User: How can a nanobody grip a surface where lysines and glutamines sit among exposed hydrophobic side chains and backbone groups? The target is large ribosomal subunit protein uL24 from Cupriavidus taiwanensis.

Target sequence: MNKIRKGDEVIVLTGKDKGKRGTVQAVLGDKVAVQGVNIAKKHARPNPMLGTTGGVVDKVMPLHISNVALVDANGKPSRVGIKVEDGKRVRVLKTTGAVVAA

Starting nanobody: DVQLVESGGGLVQPGGSLRLSCAASGRTVSTLNTGWFRQAPGKEREFVVAIGRSGYTEDAVSLEGRFTISRDNAKNTVYLQINSLRPEDTAVYYCASNESDYDFDWGYPEYFDYWGQGTLVTVSS

In silico complex, binder last:
């Protein structure tokens, strides 16, 4: 059950990036890629057609979905519940009860 | 609002070359990460090549370097140069982009937010 979706704001729960927050860029099976999180450094070639100078680039790598949680209005990690309102399934944050945008 | 419009598809002979265009609006292409994907009849969409806003490029190894991506900031357009065309290159070619400040593994369509309608390339047998 994937309660985390592209566009969600999440916080990292464990590891070297614990406490970092970011927007989910992609959900790839049981992994997510979060902007600014789990970064590997790569060397980029210069491209004169584009005016880029090359150098070291930050490449975001996916991390397991269990290592992140949605962030509530208080900045705290929250589990996600599903409620039915007016015949529609909506995500809610269990810490605050707030509805998460689809 | 980023919009992408592909053009330049058509019928070509095997061994020929073709340049596809992806005209962007809403953002300058220098601020976009842009990729090309293709979908042949009856097959899943597959990765061709991408360029990050940083200049980092990735291409599908199976395509043997025959596909080259470039950007032209003055025309706000990303190009796909296709060389040594083969009948198996027949497909609808799609341009895709996102606005992220970071590079990702661009071989996955899930990373892209904006998609064009596609342009058909047919390579005669």
């Amino acid at each position: 059950m994937n309660k985390i979706r592209k566009g969600d704001e999440v916080i990292v729960l464990t590891g070297k990036d614990k406490g970092k927050r970011g927007t989910v860029q992609a959900v790839l099976g049981d992994k997510v890629a979060v902007q600014g999180v789990n970064i590997a450094k790569k060397h980029a070639r210069p491209n004169p057609m584009l005016g880029t100078t090359g150098g070291v680039v930050d490449k975001v790598m996916p991390l397991h979905i269990s290592n992140v949680a949605l962030v509530d209005a208080n900045g705290k990690p929250s589990r996600v519940g599903i409620k039915v309102e007016d015949g529609k399934r909506v995500r809610v944050l269990k810490t605050t009860g707030a509805v998460v945008a689809a | 609002d980023v919009q992408l419009v592909e053009s330049g598809g058509g019928l070509v002979q095997p061994g020929g070359s073709l340049r596809l265009s992806c005209a962007a609006s809403g953002r300058t292409v220098s601020t976009l990460n842009t990729g090309w994907f293709r979908q042949a009849p009856g097959k899943e969409r597959e990765f061709v090549v991408a360029i990050g806003r940083s200049g980092y490029t990735e291409d599908a190894v199976s395509l043997e370097g025959r596909f080259t991506i470039s950007r032209d900031n003055a025309k706000n357009t990303v190009y796909l140069q296709i060389n040594s065309l083969r009948p198996e290159d027949t497909a609808v070619y799609y341009c895709a982009s996102n606005e992220s400040d970071y590079d990702f593994d661009w071989g996955y369509p899930e990373y892209f937010d904006y998609w064009g309608q596609g342009t058909l390339v047919t390579v005669s047998s």

Advisor: It has to cover the greasy patches while satisfying the polar groups beside them. The structures and outcomes discussed here are unverified predictions from a model, not measurements. Numbering is sequential along each chain, rather than by an antibody scheme.

Initially, the binder's CDR3 lies against target K6, Q25, L28 and V60, while CDR2 meets target L50, V57 and K59. Substitutions are always in the binder, and each trial is compared with the parent sequence, the best design so far.

User: Identify the impact of Y56M/F104Y/Y111W on binding strength.

Advisor: Predicted binding strength falls sharply, and the model cannot place the variant reliably. In the parent sequence, Y56 in CDR2 hydrogen-bonds to target K59, while F104 and Y111 in CDR3 both cover target Q25 and A33. Losing a ring, adding a hydroxyl or enlarging a ring could each disturb that fit.

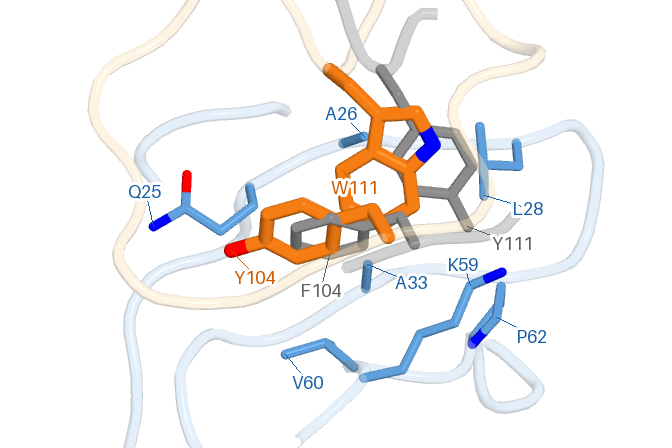
Y111W and F104Y near target Q25, L28, A33 and V60, with old side chains gray, new ones orange and target residues blue. These views use one predicted model apiece and draw its polar contacts as dashes; the text follows the consensus of the predictions, so the two can differ.

User: What's the verdict on G107S?

Advisor: Favourable: predicted binding improves, and S107 is carried forward. Neither residue holds a steady target contact, and binder F104 loses its packing on target Q35, so the contacts don't explain the gain. Serine may restrict the flexibility of CDR3.

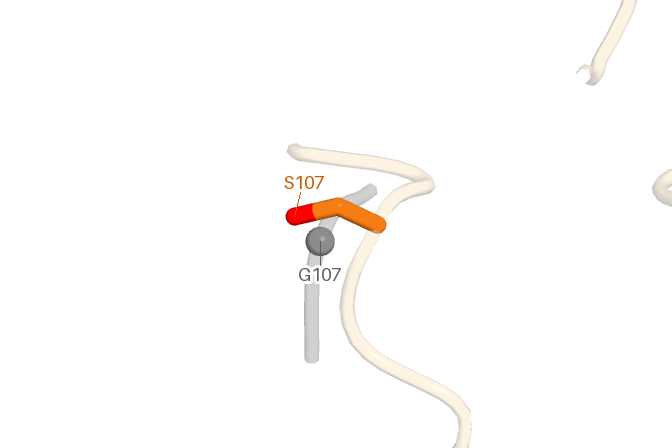
G107S, with no target residue close enough to draw.

User: Should Y56F/S100E go into the affinity-maturation round?

Advisor: No; it is predicted to undermine binding severely, leaving no dependable pose. Y56 rests on target A44, V57 and K59, and phenylalanine lacks its hydrogen-bonding hydroxyl. S100E adds bulk and charge where CDR3 only grazes target Q35. Either could be responsible.

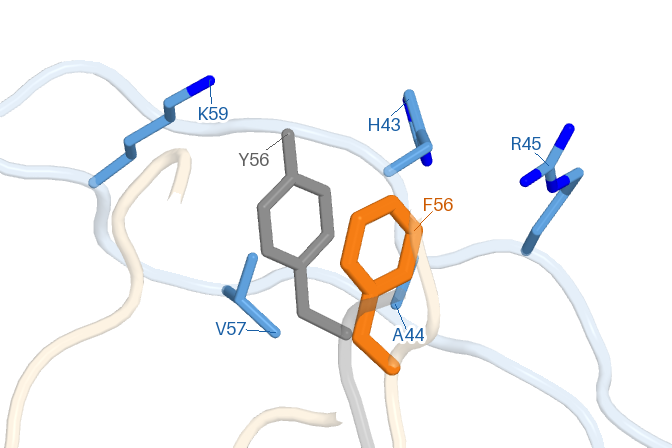
Y56F, laid onto the parent's pose, near target A44, V57 and K59.

User: Is Y102R/Y108R better, worse or the same as the parent sequence?

Advisor: Much worse in the prediction, with no settled placement. In CDR3, Y102 covers target Q35, G36, I39 and V60, and Y108 covers target L28. Flexible, charged arginines probably replace flat rings poorly on these largely nonpolar patches.

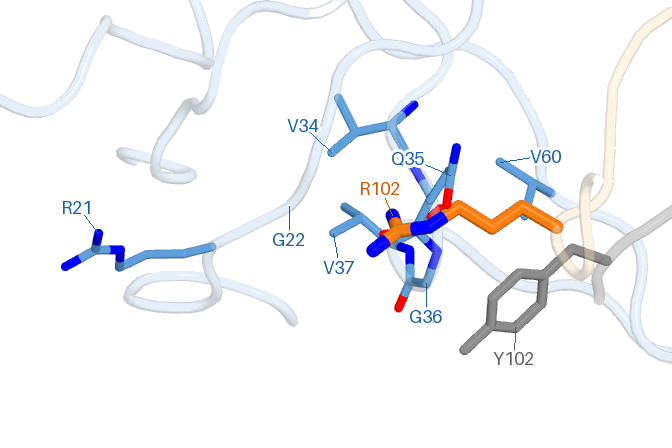
Y102R, laid onto the parent's pose, near target Q35, G36 and V60.

User: How does I51V/T57Q change affinity?

Advisor: It is predicted to raise it, and both CDR2 substitutions join the parent sequence. V51 keeps isoleucine's contact with target L50. The longer Q57 hydrogen-bonds to target N47, which threonine only brushed. Binder S54, Y56 and S70 also gain packing on target V57, K42 and M49, respectively. This suggests a closer fit, though neither substitution can be credited alone.

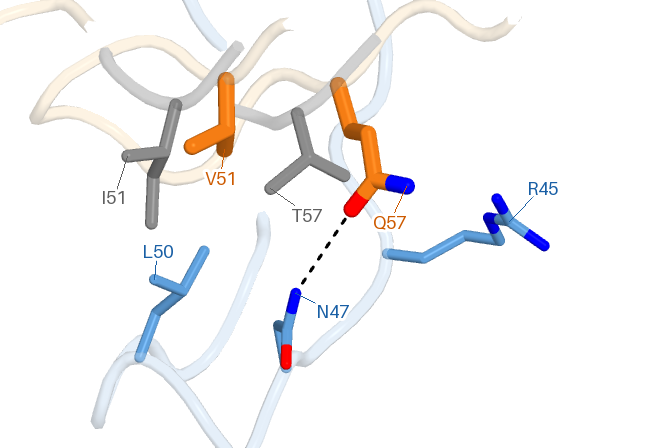
T57Q and I51V near target R45, N47 and L50.

User: Identify the impact of Y102R alone.

Advisor: Computed binding strength drops steeply. Arginine forms a salt bridge with target D58 and still touches target V60, but gives up tyrosine's packing on target Q35, G36 and I39. Binder Y111 and F112 also lose their backbone hydrogen bonds to target Q25 and K6. The charge pair apparently cannot make up for the ring.

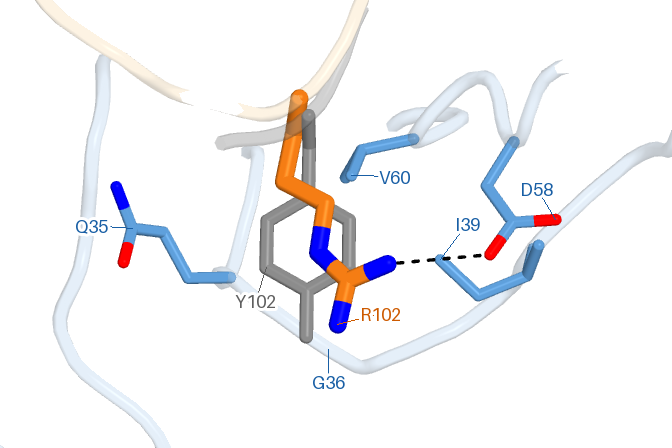
Y102R near target Q35, G36, I39, D58 and V60.

User: What's the verdict on G55P/Y102R/D105P?

Advisor: Strongly unfavourable, with much weaker predicted binding and no credible pose. Y102R is already costly alone. G55 in CDR2 and D105 in CDR3 hardly meet the target; prolines could distort those loops, but their share cannot be separated.

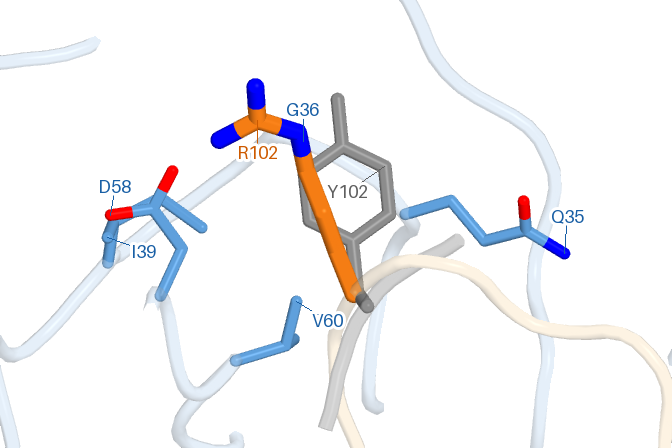
Y102R, laid onto the parent's pose, near target Q35, I39, D58 and V60.

User: Should Y108F go into the maturation round?

Advisor: Optional; predicted binding is about the same, and the parent sequence keeps tyrosine. Both rings lie against target L28, so the hydroxyl seems dispensable.

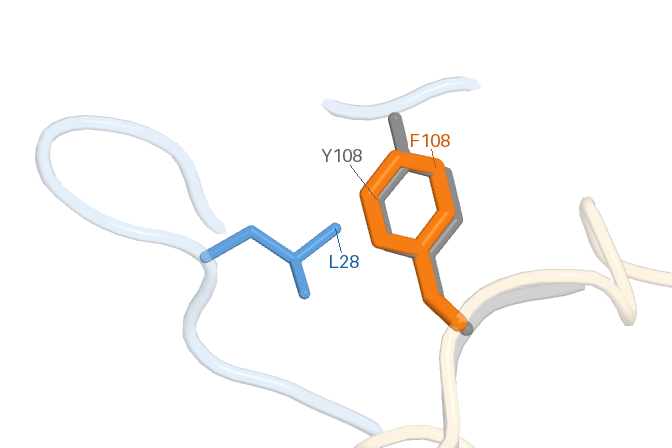
Y108F beside target L28.

User: Is D105L better, worse or the same?

Advisor: Far worse, by prediction, and the binder no longer docks convincingly. D105 only skims target K59, so direct contacts don't account for this. Aspartate may support the loop's shape or offer useful negative charge near the lysine.

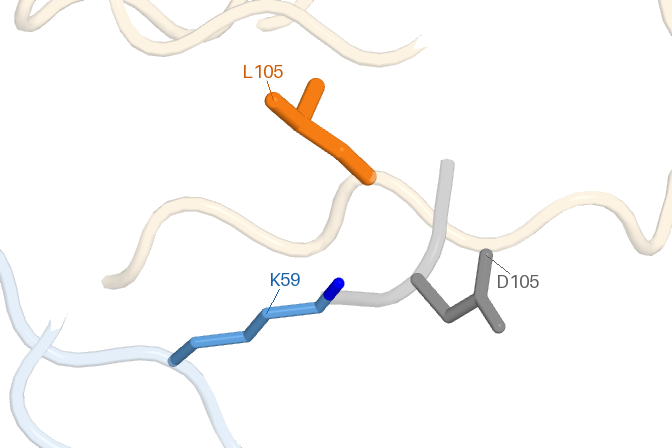
D105L near target K59.

User: How does S54T/Q57S change affinity?

Advisor: It lowers the expected affinity. Branched T54 loses serine's packing on target V57, and S57 seems too short to keep glutamine's hydrogen bond to target N47. Binder framework residue R71 also loses hydrogen bonds to the backbone of target M49 and L50, suggesting that the pair loosens this flank.

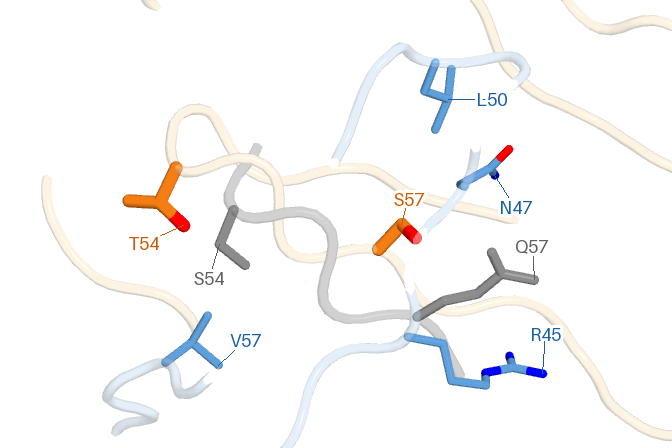
S54T and Q57S near target N47, L50 and V57.

User: Identify the impact of F104V.

Advisor: Modelled binding strength decreases. Phenylalanine lies across target Q25, A33 and V60, whereas valine makes only glancing contacts. Binder S100 gains a hydrogen bond to target Q25, but binder Y111 and F112 lose their backbone bonds to the target. The ring may help seat the rest of CDR3.

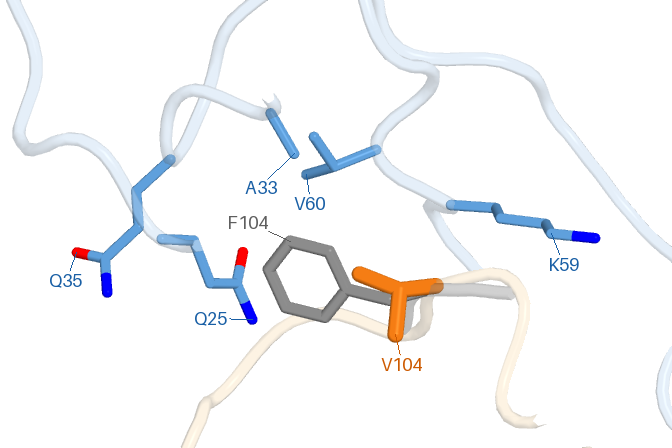
F104V near target Q25, A33 and V60.

User: What's the verdict on F104Y/E110Y?

Advisor: Very unfavourable: predicted binding is far weaker, and the pose is unresolved. F104Y brings a hydroxyl toward nonpolar target A33 and V60. E110 in CDR3 has a backbone hydrogen bond to target K6 and leans on target L28; tyrosine adds bulk there and removes a negative charge. Either change could upset the loop.

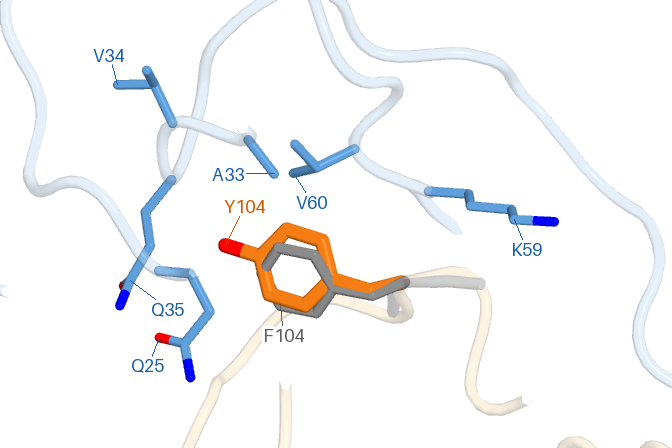
F104Y, laid onto the parent's pose, near target Q25, A33 and V60.

User: Should Q57T/D103Y/Y111F go into the maturation round?

Advisor: No; it is expected to weaken binding greatly. F111 keeps tyrosine's contacts, but T57 touches target N47 without hydrogen-bonding. In CDR3, Y103 retains aspartate's backbone pairing with target V60 and loses that with target D58. It rests on target V57 and K59, while binder S54 loses the former and Y56 the latter. The new ring may crowd out CDR2, though this trial doesn't isolate it.

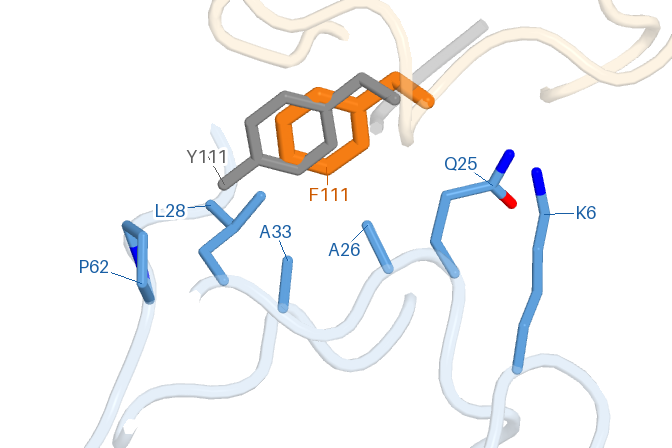
Y111F near target Q25, A26, L28 and A33.

User: Is S54N/Y108K/E110Y better, worse or the same?

Advisor: Much worse in the model, which finds no reliable arrangement. N54 adds bulk beside target V57, and K108 replaces the ring on target L28. Together with E110Y, that lysine also makes CDR3 more positive near target K6, so repulsion is one possible cause.

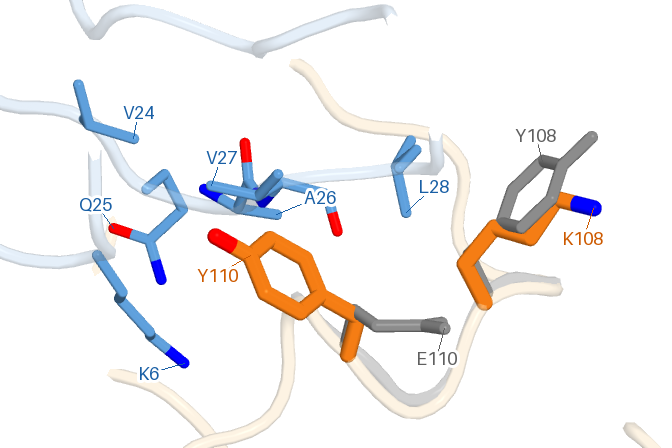
E110Y and Y108K, laid onto the parent's pose, near target K6 and L28.

User: How does R53Y/S54H/Y111K change affinity?

Advisor: It is predicted to lower it drastically, with no clear pose. R53 only brushes target T52, and S54 sits against target V57, so two rings may crowd CDR2. K111 puts a charge where tyrosine covers target A26, L28 and A33. Their separate effects are unknown.

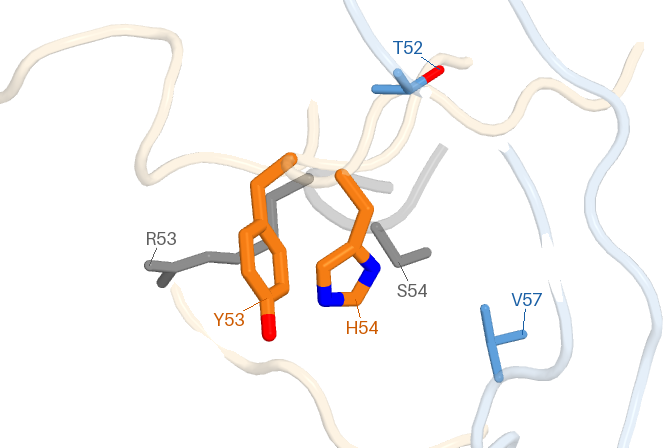
S54H and R53Y, laid onto the parent's pose, near target T52 and V57.

User: Identify the impact of Y56R/N98P.

Advisor: Predicted binding strength falls a long way, and the placement becomes uncertain. Y56 lies against target K42, V57 and K59, where arginine would face two like charges. N98 scarcely contacts target Q25, but proline could bend the base of CDR3.

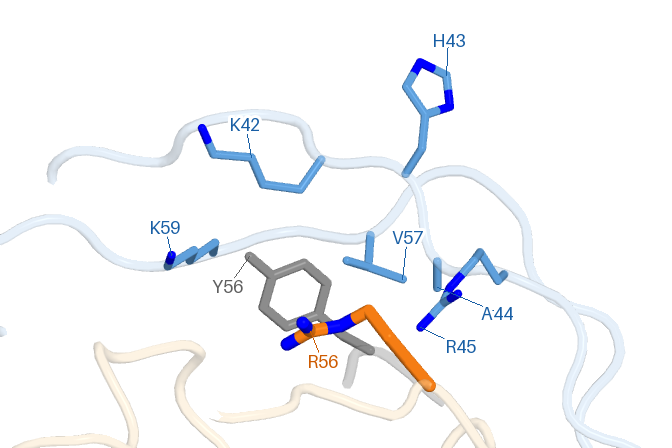
Y56R, laid onto the parent's pose, near target K42, V57 and K59.

User: What's the verdict on F104L?

Advisor: Unfavourable, with far weaker computed binding. Leucine keeps contact with target Q25 and V60 but not A33, and the backbone bonds from binder Y111 and F112 disappear again. Since the smaller valine costs less, phenylalanine's flat shape probably matters beyond size or hydrophobicity.

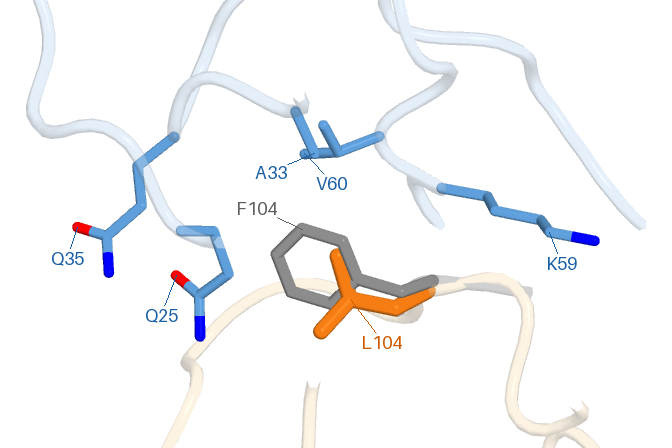
F104L near target Q25, A33 and V60.

User: Should S54G/D101R/Y111V go into the maturation round?

Advisor: Yes; it is predicted to boost binding, and all three are kept. V111 preserves the backbone hydrogen bond to target Q25 while shedding tyrosine's packing. Binder G54 gives up target V57 and only grazes the nearby loops, and binder Y56 loses its hydrogen bond to target K59. Position 101 in CDR3 has no steady contact before or after. These contacts don't explain the gain, and no single substitution can claim it.

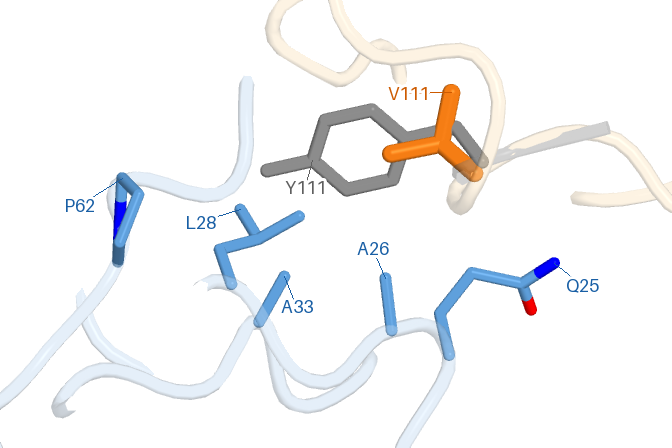
Y111V near target Q25, A26, L28 and A33.

User: Which design is best overall?

Advisor: The one carrying I51V/S54G/T57Q/D101R/G107S/Y111V. Its predicted binding is far better than the starting design's, and its interface is modelled with confidence.

Final sequence: DVQLVESGGGLVQPGGSLRLSCAASGRTVSTLNTGWFRQAPGKEREFVVAVGRGGYQEDAVSLEGRFTISRDNAKNTVYLQINSLRPEDTAVYYCASNESRYDFDWSYPEVFDYWGQGTLVTVSS

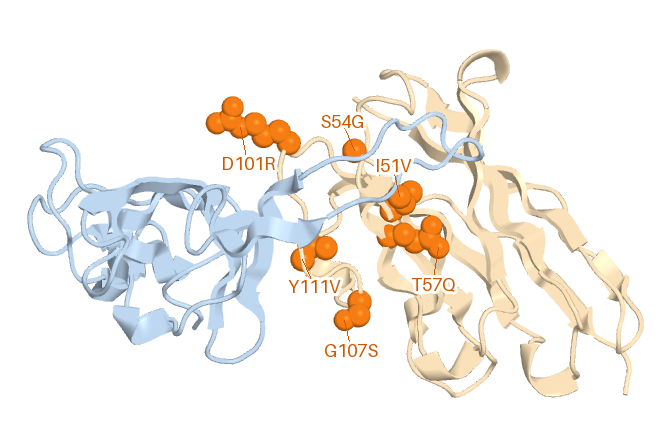
The final complex, with the target pale blue, the binder pale orange and side chains that differ from the start as orange spheres.

User: What does this target want from a binder?

Advisor: The predictions favour aromatic rings in CDR3: Y102 over target Q35, G36, I39 and V60, F104 over target Q25, A33 and V60, and tyrosine or phenylalanine at 108 on target L28. They also favour preserving backbone hydrogen bonds from binder D103 to target D58 and V60, from 111 to target Q25, and from 110 and 112 to target K6. Position 111 can do without its ring, at least alongside S54G/D101R.

On the other flank, the best design places V51 and R71 on target L50, T68 and S70 on target M49, and Y56 on target K42, V57 and K59. Glutamine at binder 57 and a small residue at 54 appear in the improved designs. Binder E58 and D113 pair with target K59 and K6, respectively.

The clearest things to avoid are arginine at 102, valine or leucine at 104, and leucine in place of D105. Prolines in the loops and positive charges at 56, 108 or 111 also fare badly in the predictions, though only in combinations that leave their individual costs uncertain.